Student: The starting design is an antibody Fv, numbered sequentially along each chain: VH: QVQLQESGPGLVAPSQSLSITCTVSGFSLTIYPVNWVRQPPGKGLEWLGMIGNGGSTYYNSALKSRLSISKDNSKSQVFLKMNSLHTDDTARYYCARMYILHLNYWGQGTTVTVSS VL: DIVLTQSPASLSASVGETVTITCRASGNIDNDLAWYQQKQGKSPQLLVYYASRLRDGVPSRFSGSGSGTQYSLKINSLQPDDFGSYYCQHFYNRAITFGGGTKLEIK

Its target is a ribbon-helix-helix domain-containing protein from Kiloniella laminariae: MPDTEVRKRSITIAGHRTSFTLEEAFWQQLRLVAQAEEISINRLVEKIDKTREGNLSSALRIFVLNRLLEQQEKQDSHV

The predicted pose of the binder on its target:
Amino acid sequence: MPDTEVRKRSITIAGHRTSFTLEEAFWQQLRLVAQAEEISINRLVEKIDKTREGNLSSALRIFVLNRLLEQQEKQDSHV
Amino acid sequence: QVQLQESGPGLVAPSQSLSITCTVSGFSLTIYPVNWVRQPPGKGLEWLGMIGNGGSTYYNSALKSRLSISKDNSKSQVFLKMNSLHTDDTARYYCARMYILHLNYWGQGTTVTVSS
Amino acid sequence: DIVLTQSPASLSASVGETVTITCRASGNIDNDLAWYQQKQGKSPQLLVYYASRLRDGVPSRFSGSGSGTQYSLKINSLQPDDFGSYYCQHFYNRAITFGGGTKLEIK
């Protein structure tokens, strides 16, 4: 239940407050990506926002999906 | 694995149109944007445009009157069309997959020569 | 619009030397800079993203650095496989800009 809870999030992008909604499970994955890339979650969201076409929440969910698929490819590599 | 491969006409006459197909595998066009980049012989890289995962297109402003990018998600294909060709359009044409702000996978490119 | 200026345009060096290639942006780009290597007759390949992060599989003798408007790619202990062209890249306002390139040739 908590992982599927949609929550309102706010971040500052280029001096402007941006609000969006995102399920906790996706937010937690974004935090892990930001940690691995050694940037803040705000900086990660800002970078994704620069190339999005639709709403930010959808772009963030697709980004998380892409990251997990990329991690799965690395784990499935065998000698 | 992620692969991109360009297929084009090789030789095209001036004033005609160029059509190149980028066929992708190992990822979905509904998830990743694809960019087109060209390189004239002996010169640097020139960005032509991109198509986003949702289908929005963006073009190099100097070339946009002659460019059209489209895709077919079900066929895993991205298309580049360029009208009114000049000999200066002779180049190797690449498609490349975009991750956030950079191009992490490139096709091997296809050479297009614009000559009479 | 952001313009990327690479220097030098060409560079000759020997195997085992250390070289540095620079990329200057016309405005602050906040470390949103990538570096690409292109070997003769091949496609460009991503080396560095976010100015200093190495792509998985890139040898540690490559390093990226910089901030604001000034960025560098350093190659320690050059190997024969490192010769080719290098390009920096930035994304601004829905467009990609490349630097003019640096050709690294064997001396």
């Amino acid at each position: 239940m908590p992982d599927t809870e949609v929550r309102k999030r706010s971040i500052t992008i280029a001096g402007h407050r941006t609000s969006f909604t995102l399920e906790e499970a996706f937010w937690q994955q974004l935090r892990l990506v930001a940690q691995a890339e050694e940037i803040s979650i705000n900086r990660l969201v800002e970078k994704i926002d620069k190339t999005r076409e639709g709403n930010l929440s959808s772009a963030l969910r697709i980004f998380v999906l892409n990251r997990l698929l990329e991690q799965q490819e690395k784990q499935d590599s065998h000698v | 694995q992620v692969q991109l491969q360009e297929s084009g006409p090789g030789l095209v006459a001036p004033s005609q149109s160029l059509s190149i197909t980028c066929t992708v595998s190992g990822f979905s066009l509904t998830i990743y944007p694809v960019n087109w980049v060209r390189q004239p012989p002996g010169k640097g890289l020139e960005w032509l445009g991109m198509i986003g995962n949702g289908g929005s297109t963006y073009y190099n402003s100097a070339l946009k009157s002659r460019l059209s990018i489209s895709k077919d998600n079900s066929k895993s294909q991205v298309f580049l069309k360029m009208n009114s060709l000049h000999t200066d359009d002779t180049a190797r044409y690449y498609c490349a997959r975009m991750y956030i702000l950079h191009l992490n996978y490139w096709g091997q490119g296809t050479t297009v020569t614009v000559s009479s | 619009d952001i313009v990327l200026t690479q220097s030098p345009a060409s560079l000759s060096a020997s195997v085992g030397e250390t070289v540095t290639i620079t990329c200057r942006a016309s405005g602050n780009i906040d470390n949103d800079l990538a570096w690409y290597q292109q070997k003769q007759g091949k496609s460009p390949q991503l080396l560095v993203y976010y100015a200093s992060r190495l792509r998985d599989g890139v040898p540690s003798r490559f390093s990226g650095s910089g901030s604001g408007t000034q960025y560098s790619l350093k190659i320690n202990s050059l190997q024969p496989d490192d010769f080719g062209s290098y390009y920096c890249q930035h994304f601004y306002n829905r467009a990609i800009t490349f630097g003019g390139g640096t050709k690294l040739e064997i001396k």

How does the antibody sit?

Tutor: The light chain lies across the target's basic Arg43, Lys47 and Lys50 and acidic Glu37 and Glu38. Heavy-chain CDR-H3 rests against target Phe63, while CDR-H2 holds Glu53 in a target loop. Residues named without a chain are the target's. All structures and outcomes here are computed, with no experiment to confirm them.

Student: What about valine in place of heavy-chain Tyr99, asparagine in place of light-chain Asp30 and glutamine in place of light-chain Arg53?

Tutor: The tyrosine hydrogen-bonds to Glu37, the aspartate's backbone to Arg43, and the arginine pairs with Glu38. This mutant is predicted to be very harmful. It has no reliable pose, so contacts cannot explain why.

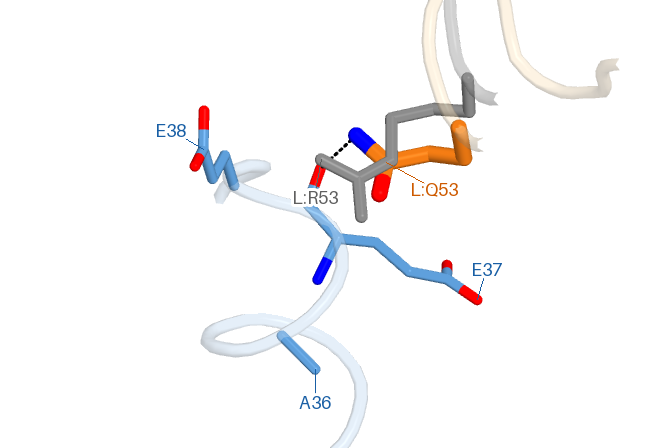
Glutamine in place of light-chain Arg53 near Glu38, with the old side chain gray, the new orange and target residues blue. Dashes in these pictures mark polar contacts in a single prediction; only those that persist from model to model count as bonds in the text.

Student: And tryptophan in place of light-chain Asp32?

Tutor: That CDR-L1 aspartate forms salt bridges with Lys47 and Lys50. The swap is expected to reduce affinity sharply. No dependable pose emerges; a bulky, neutral ring probably suits those lysines poorly.

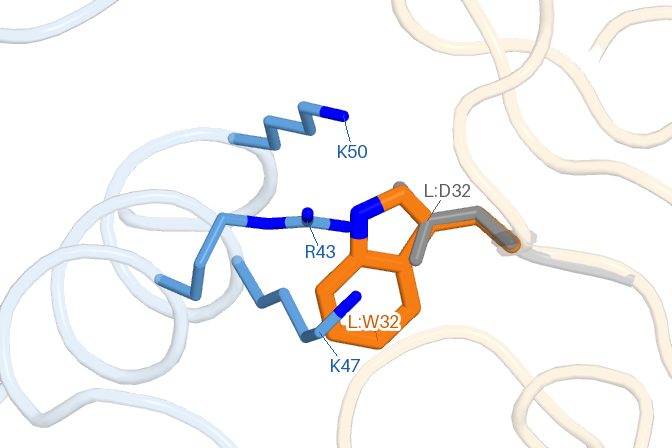
Tryptophan in place of light-chain Asp32, overlaid on the earlier pose near Lys47 and Lys50.

Student: Glycine in place of light-chain Asp30, with tyrosine in place of light-chain Phe91?

Tutor: The aspartate's backbone bonds to Arg43, and the CDR-L3 phenylalanine leans on Thr51. The pair is predicted to be helpful and carries forward. Glycine only grazes Arg43, but tyrosine covers Lys50 and Thr51, and light-chain Asn31 gains hydrogen bonds to Arg43 and Lys47. Either swap could be responsible.

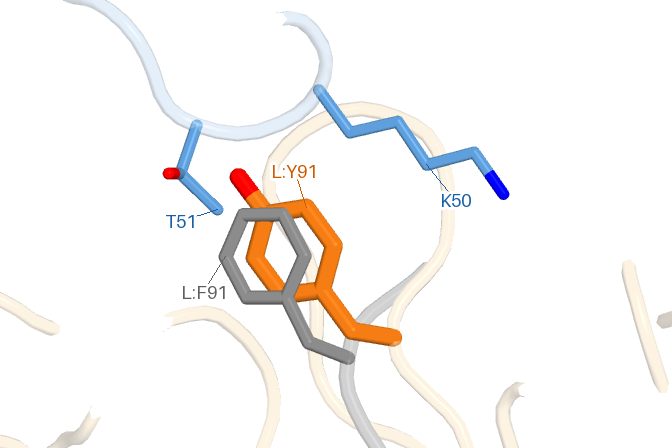
Tyrosine in place of light-chain Phe91, beside Lys50 and Thr51.

Student: Leucine in place of heavy-chain Ile100?

Tutor: This CDR-H3 residue touches Lys47, Ile48 and Phe63. Leucine is expected to enhance affinity and joins the best design so far. It keeps Lys47 and Ile48 but leaves Phe63, so the contacts don't explain the gain.

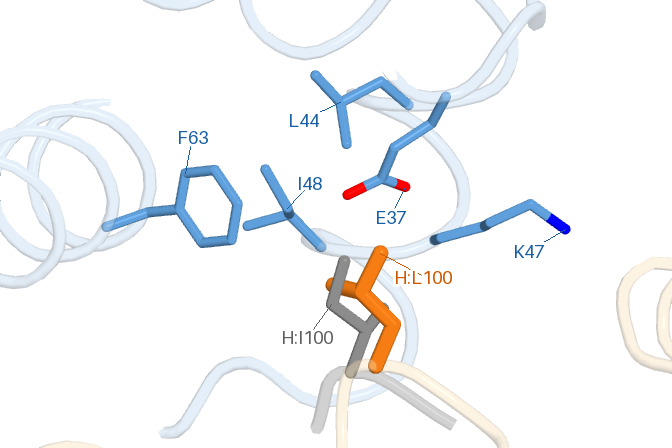
Leucine in place of heavy-chain Ile100, among Lys47, Ile48 and Phe63.

Student: What does lysine in place of light-chain Tyr91 do?

Tutor: The tyrosine lies against Lys50 and Thr51 and bonds to the Lys50 backbone. Replacing it is predicted to be very harmful. Lysine hardly reaches Lys50, perhaps because like charges repel.

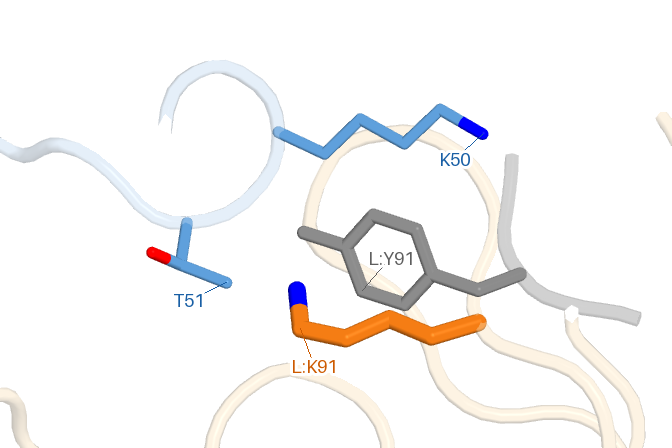
Lysine in place of light-chain Tyr91, near Lys50 and Thr51.

Student: And arginine in place of light-chain Tyr91?

Tutor: The same contacts are at stake, and arginine is expected to reduce affinity greatly. Its pose is uncertain, but both mutants suggest that a ring suits this spot better than a positive charge.

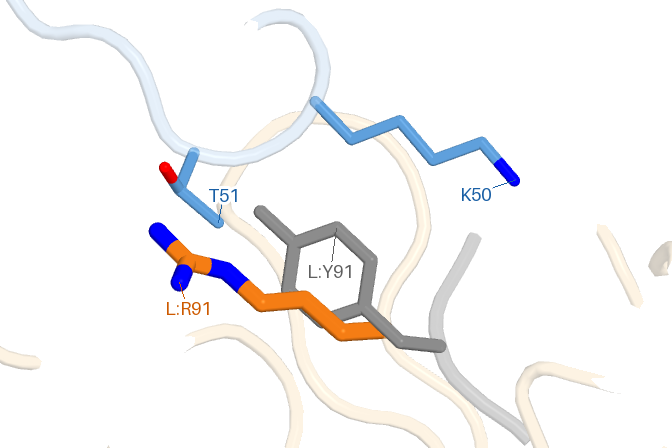
Arginine in place of light-chain Tyr91, near Lys50 and Thr51.

Student: Phenylalanine in place of both heavy-chain Ser56 and light-chain Arg53, plus serine in place of light-chain Tyr50?

Tutor: The original serine bonds to Glu53, the arginine touches Glu38, and the tyrosine spans Glu37, Ile39 and Lys47. This mutant is predicted to be harmful. The side-chain bond to Glu53 disappears, Glu38 is scarcely contacted, and the new serine bonds only to Lys47. Losing the tyrosine's broad surface may contribute.

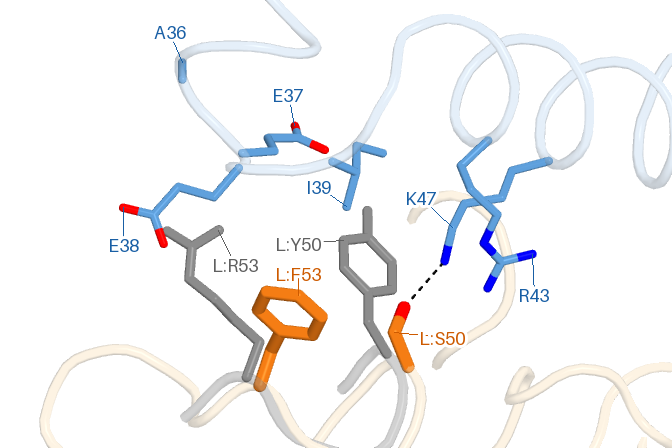
Serine in place of light-chain Tyr50 and phenylalanine in place of light-chain Arg53, near Glu38 and Lys47.

Student: Serine in place of heavy-chain Tyr99, with tyrosine in place of light-chain Arg94?

Tutor: The existing tyrosine bonds to Glu37 and Arg67, the arginine to the backbone from Lys50 to Arg52. Together the swaps are expected to reduce affinity steeply. Serine, probably too short, makes no lasting contact, and the new tyrosine retains only the Arg52 bond.

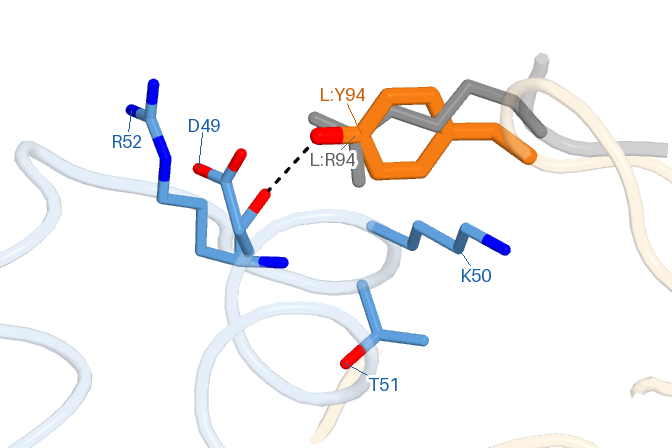
Tyrosine in place of light-chain Arg94, beside Lys50, Thr51 and Arg52.

Student: Asparagine in place of heavy-chain Gly54, phenylalanine in place of heavy-chain Tyr99 and serine in place of light-chain Asp32?

Tutor: The glycine's backbone holds Glu53, the tyrosine Glu37 and Arg67, and the aspartate Lys47 and Lys50. The combination is predicted to be severely harmful. No trustworthy pose results; the missing hydroxyl and negative charge are plausible causes.

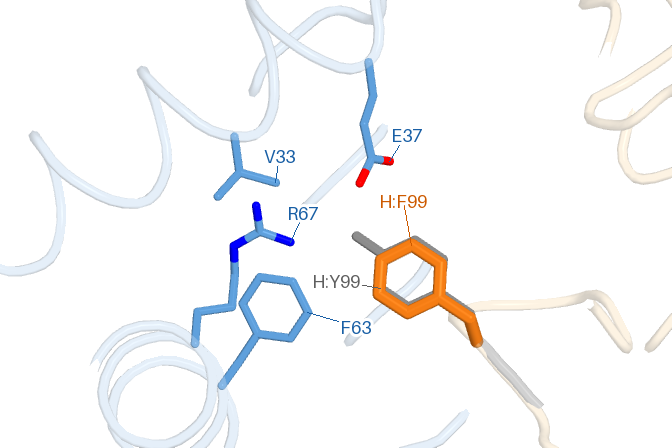
Phenylalanine in place of heavy-chain Tyr99, overlaid on the earlier pose near Glu37 and Arg67.

Student: How about serine in place of heavy-chain Ile31?

Tutor: That CDR-H1 isoleucine rests on Asn66. Serine is predicted to be harmless, though no better, and isn't kept. It still touches Asn66 and adds a hydrogen bond, perhaps offsetting the lost bulk.

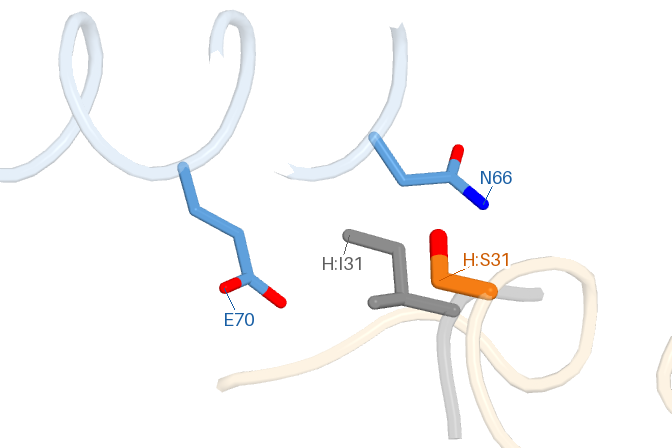
Serine in place of heavy-chain Ile31, near Asn66 and Glu70.

Student: Arginine in place of heavy-chain Gly52, valine in place of heavy-chain Tyr58 and phenylalanine in place of light-chain Arg53?

Tutor: The heavy-chain residues merely brush Glu53, while the light-chain arginine touches Glu38. Affinity is expected to stay about level, so the best design so far stands. The new arginine meets Glu53, valine has no stable contact, and phenylalanine covers Glu38 and Ile39. Hydrogen bonds lost elsewhere may cancel the added packing.

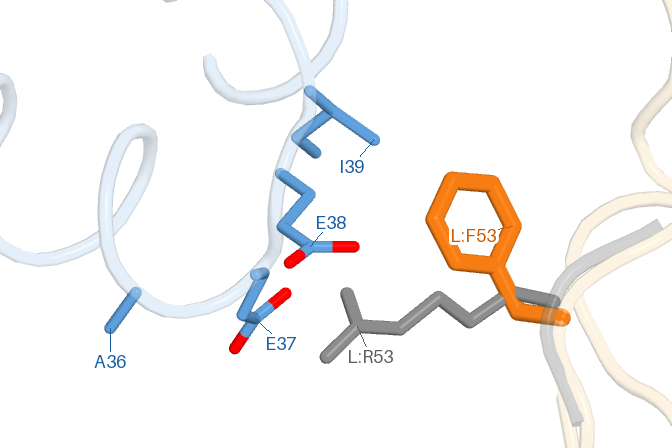
Phenylalanine in place of light-chain Arg53, beside Glu38 and Ile39.

Student: Glutamate in place of light-chain Asp32, with methionine in place of light-chain Tyr50?

Tutor: The aspartate bridges Lys47 and Lys50, and the tyrosine bonds to Glu37. These swaps are predicted to be very harmful. Glutamate pairs with Arg43 and Lys47 instead, while methionine packs without that hydrogen bond. Preserving charge and bulk is apparently not enough.

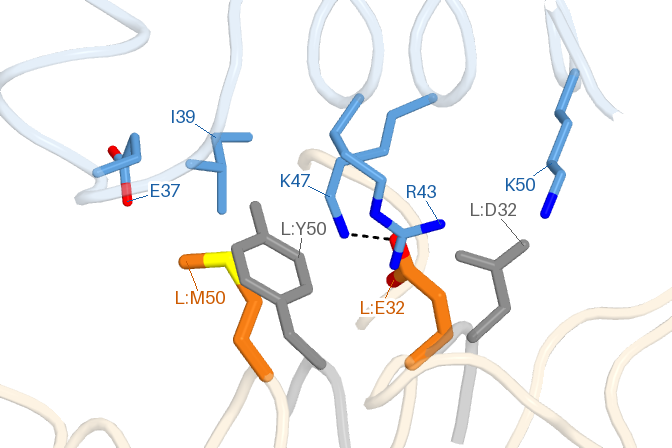
Methionine in place of light-chain Tyr50 and glutamate in place of light-chain Asp32, near Glu37, Arg43 and Lys47.

Student: Glycine in place of light-chain Asp32, with isoleucine in place of light-chain Arg94?

Tutor: These hold the same lysines and the backbone from Lys50 to Arg52, respectively. The mutant is expected to reduce affinity drastically. It cannot be placed reliably, possibly because neither replacement has a polar side chain.

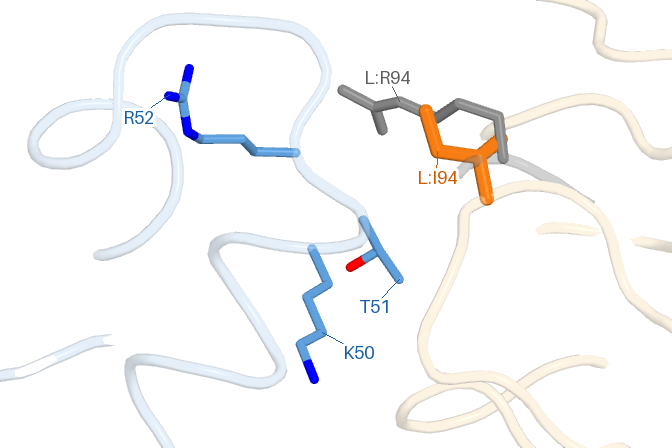
Isoleucine in place of light-chain Arg94, overlaid on the earlier pose near Lys50, Thr51 and Arg52.

Student: Leucine in place of heavy-chain Ile31, methionine in place of heavy-chain Tyr32 and tyrosine in place of heavy-chain Asn53?

Tutor: The old residues contact Asn66, Glu70 and Glu53, respectively. This set is predicted to be helpful and is kept. Leucine reaches Ile62, Leu65 and Asn66, methionine meets Asn66, and tyrosine bonds to Glu53 while touching Ile62. Heavy-chain Arg97 also gains a salt bridge to Glu70. Covering more hydrophobic helix surface probably helps, though no single swap can be credited.

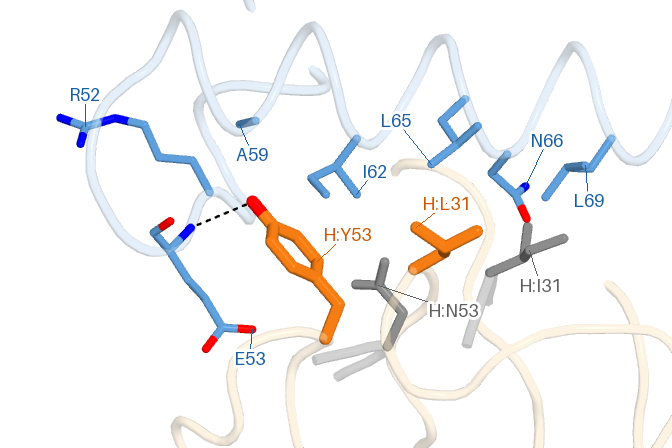
Tyrosine in place of heavy-chain Asn53 and leucine in place of heavy-chain Ile31, near Glu53, Ile62 and Leu65.

Student: Aspartate in place of both heavy-chain Gly54 and light-chain Arg53?

Tutor: The glycine's backbone bonds to Glu53; the arginine pairs with Glu38 and bonds to the Ala36 and Glu37 backbone. The change is expected to reduce affinity sharply. The heavy-chain aspartate sits close to Glu53, neighboring backbone bonds vanish, and the light-chain aspartate only skims Glu37. Repulsion between acids is the likely reason.

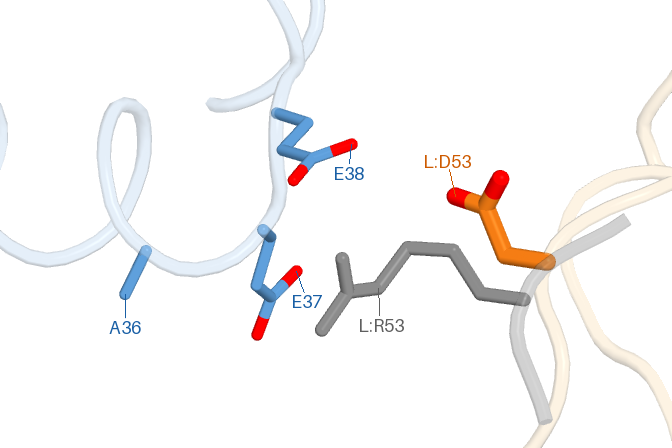
Aspartate in place of light-chain Arg53, near Glu37 and Glu38.

Student: Leucine in place of heavy-chain Tyr53, tryptophan in place of heavy-chain Arg97 and threonine in place of heavy-chain Leu100?

Tutor: The tyrosine touches Glu53 and Ile62, the arginine pairs with Glu70, and the leucine nestles among Leu44, Lys47, Ile48 and Phe63. This mutant is predicted to be highly harmful. Its pose is unresolved, but losing both charge pairing and hydrophobic bulk could account for that.

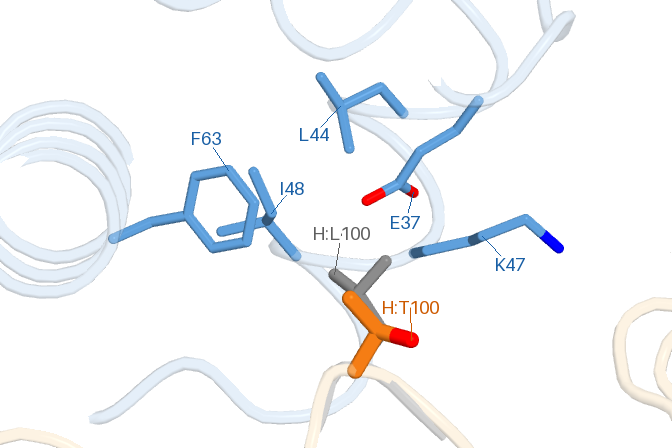
Threonine in place of heavy-chain Leu100, overlaid on the earlier pose near Leu44, Ile48 and Phe63.

Student: Which design comes out best?

Tutor: The one combining heavy-chain Leu31, Met32, Tyr53 and Leu100 with light-chain Gly30 and Tyr91. Its interface is confidently modelled, and it is predicted to be far better than the start: VH: QVQLQESGPGLVAPSQSLSITCTVSGFSLTLMPVNWVRQPPGKGLEWLGMIGYGGSTYYNSALKSRLSISKDNSKSQVFLKMNSLHTDDTARYYCARMYLLHLNYWGQGTTVTVSS VL: DIVLTQSPASLSASVGETVTITCRASGNIGNDLAWYQQKQGKSPQLLVYYASRLRDGVPSRFSGSGSGTQYSLKINSLQPDDFGSYYCQHYYNRAITFGGGTKLEIK

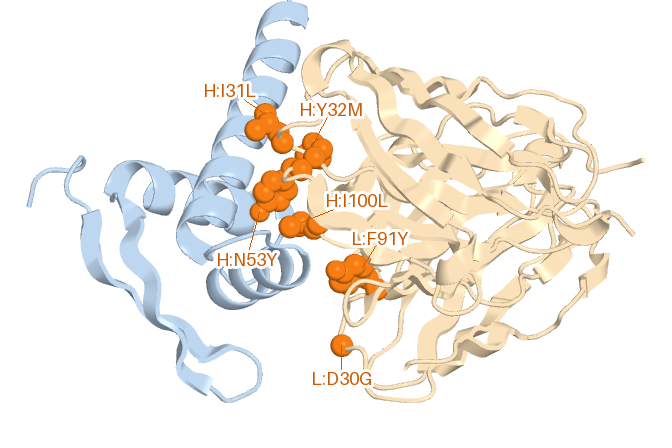
The final complex, with the target pale blue, the binder pale orange and changed side chains as orange spheres.

Student: So what does this target want?

Tutor: Around its lysines, the predictions favor a short acid at light-chain 32, tyrosine at light-chain 91 and leucine at heavy-chain 100. From combined swaps, and so less certainly, they favor tyrosines at heavy-chain 99 and light-chain 50 for Glu37, arginine at light-chain 94 for the target backbone, and hydrophobic or aromatic side chains at heavy-chain 31, 32 and 53 around Ile62 and Asn66. They also favor preserving CDR-H2's backbone grip on Glu53, avoiding positive charge at light-chain 91, and keeping acids away from Glu38 and Glu53.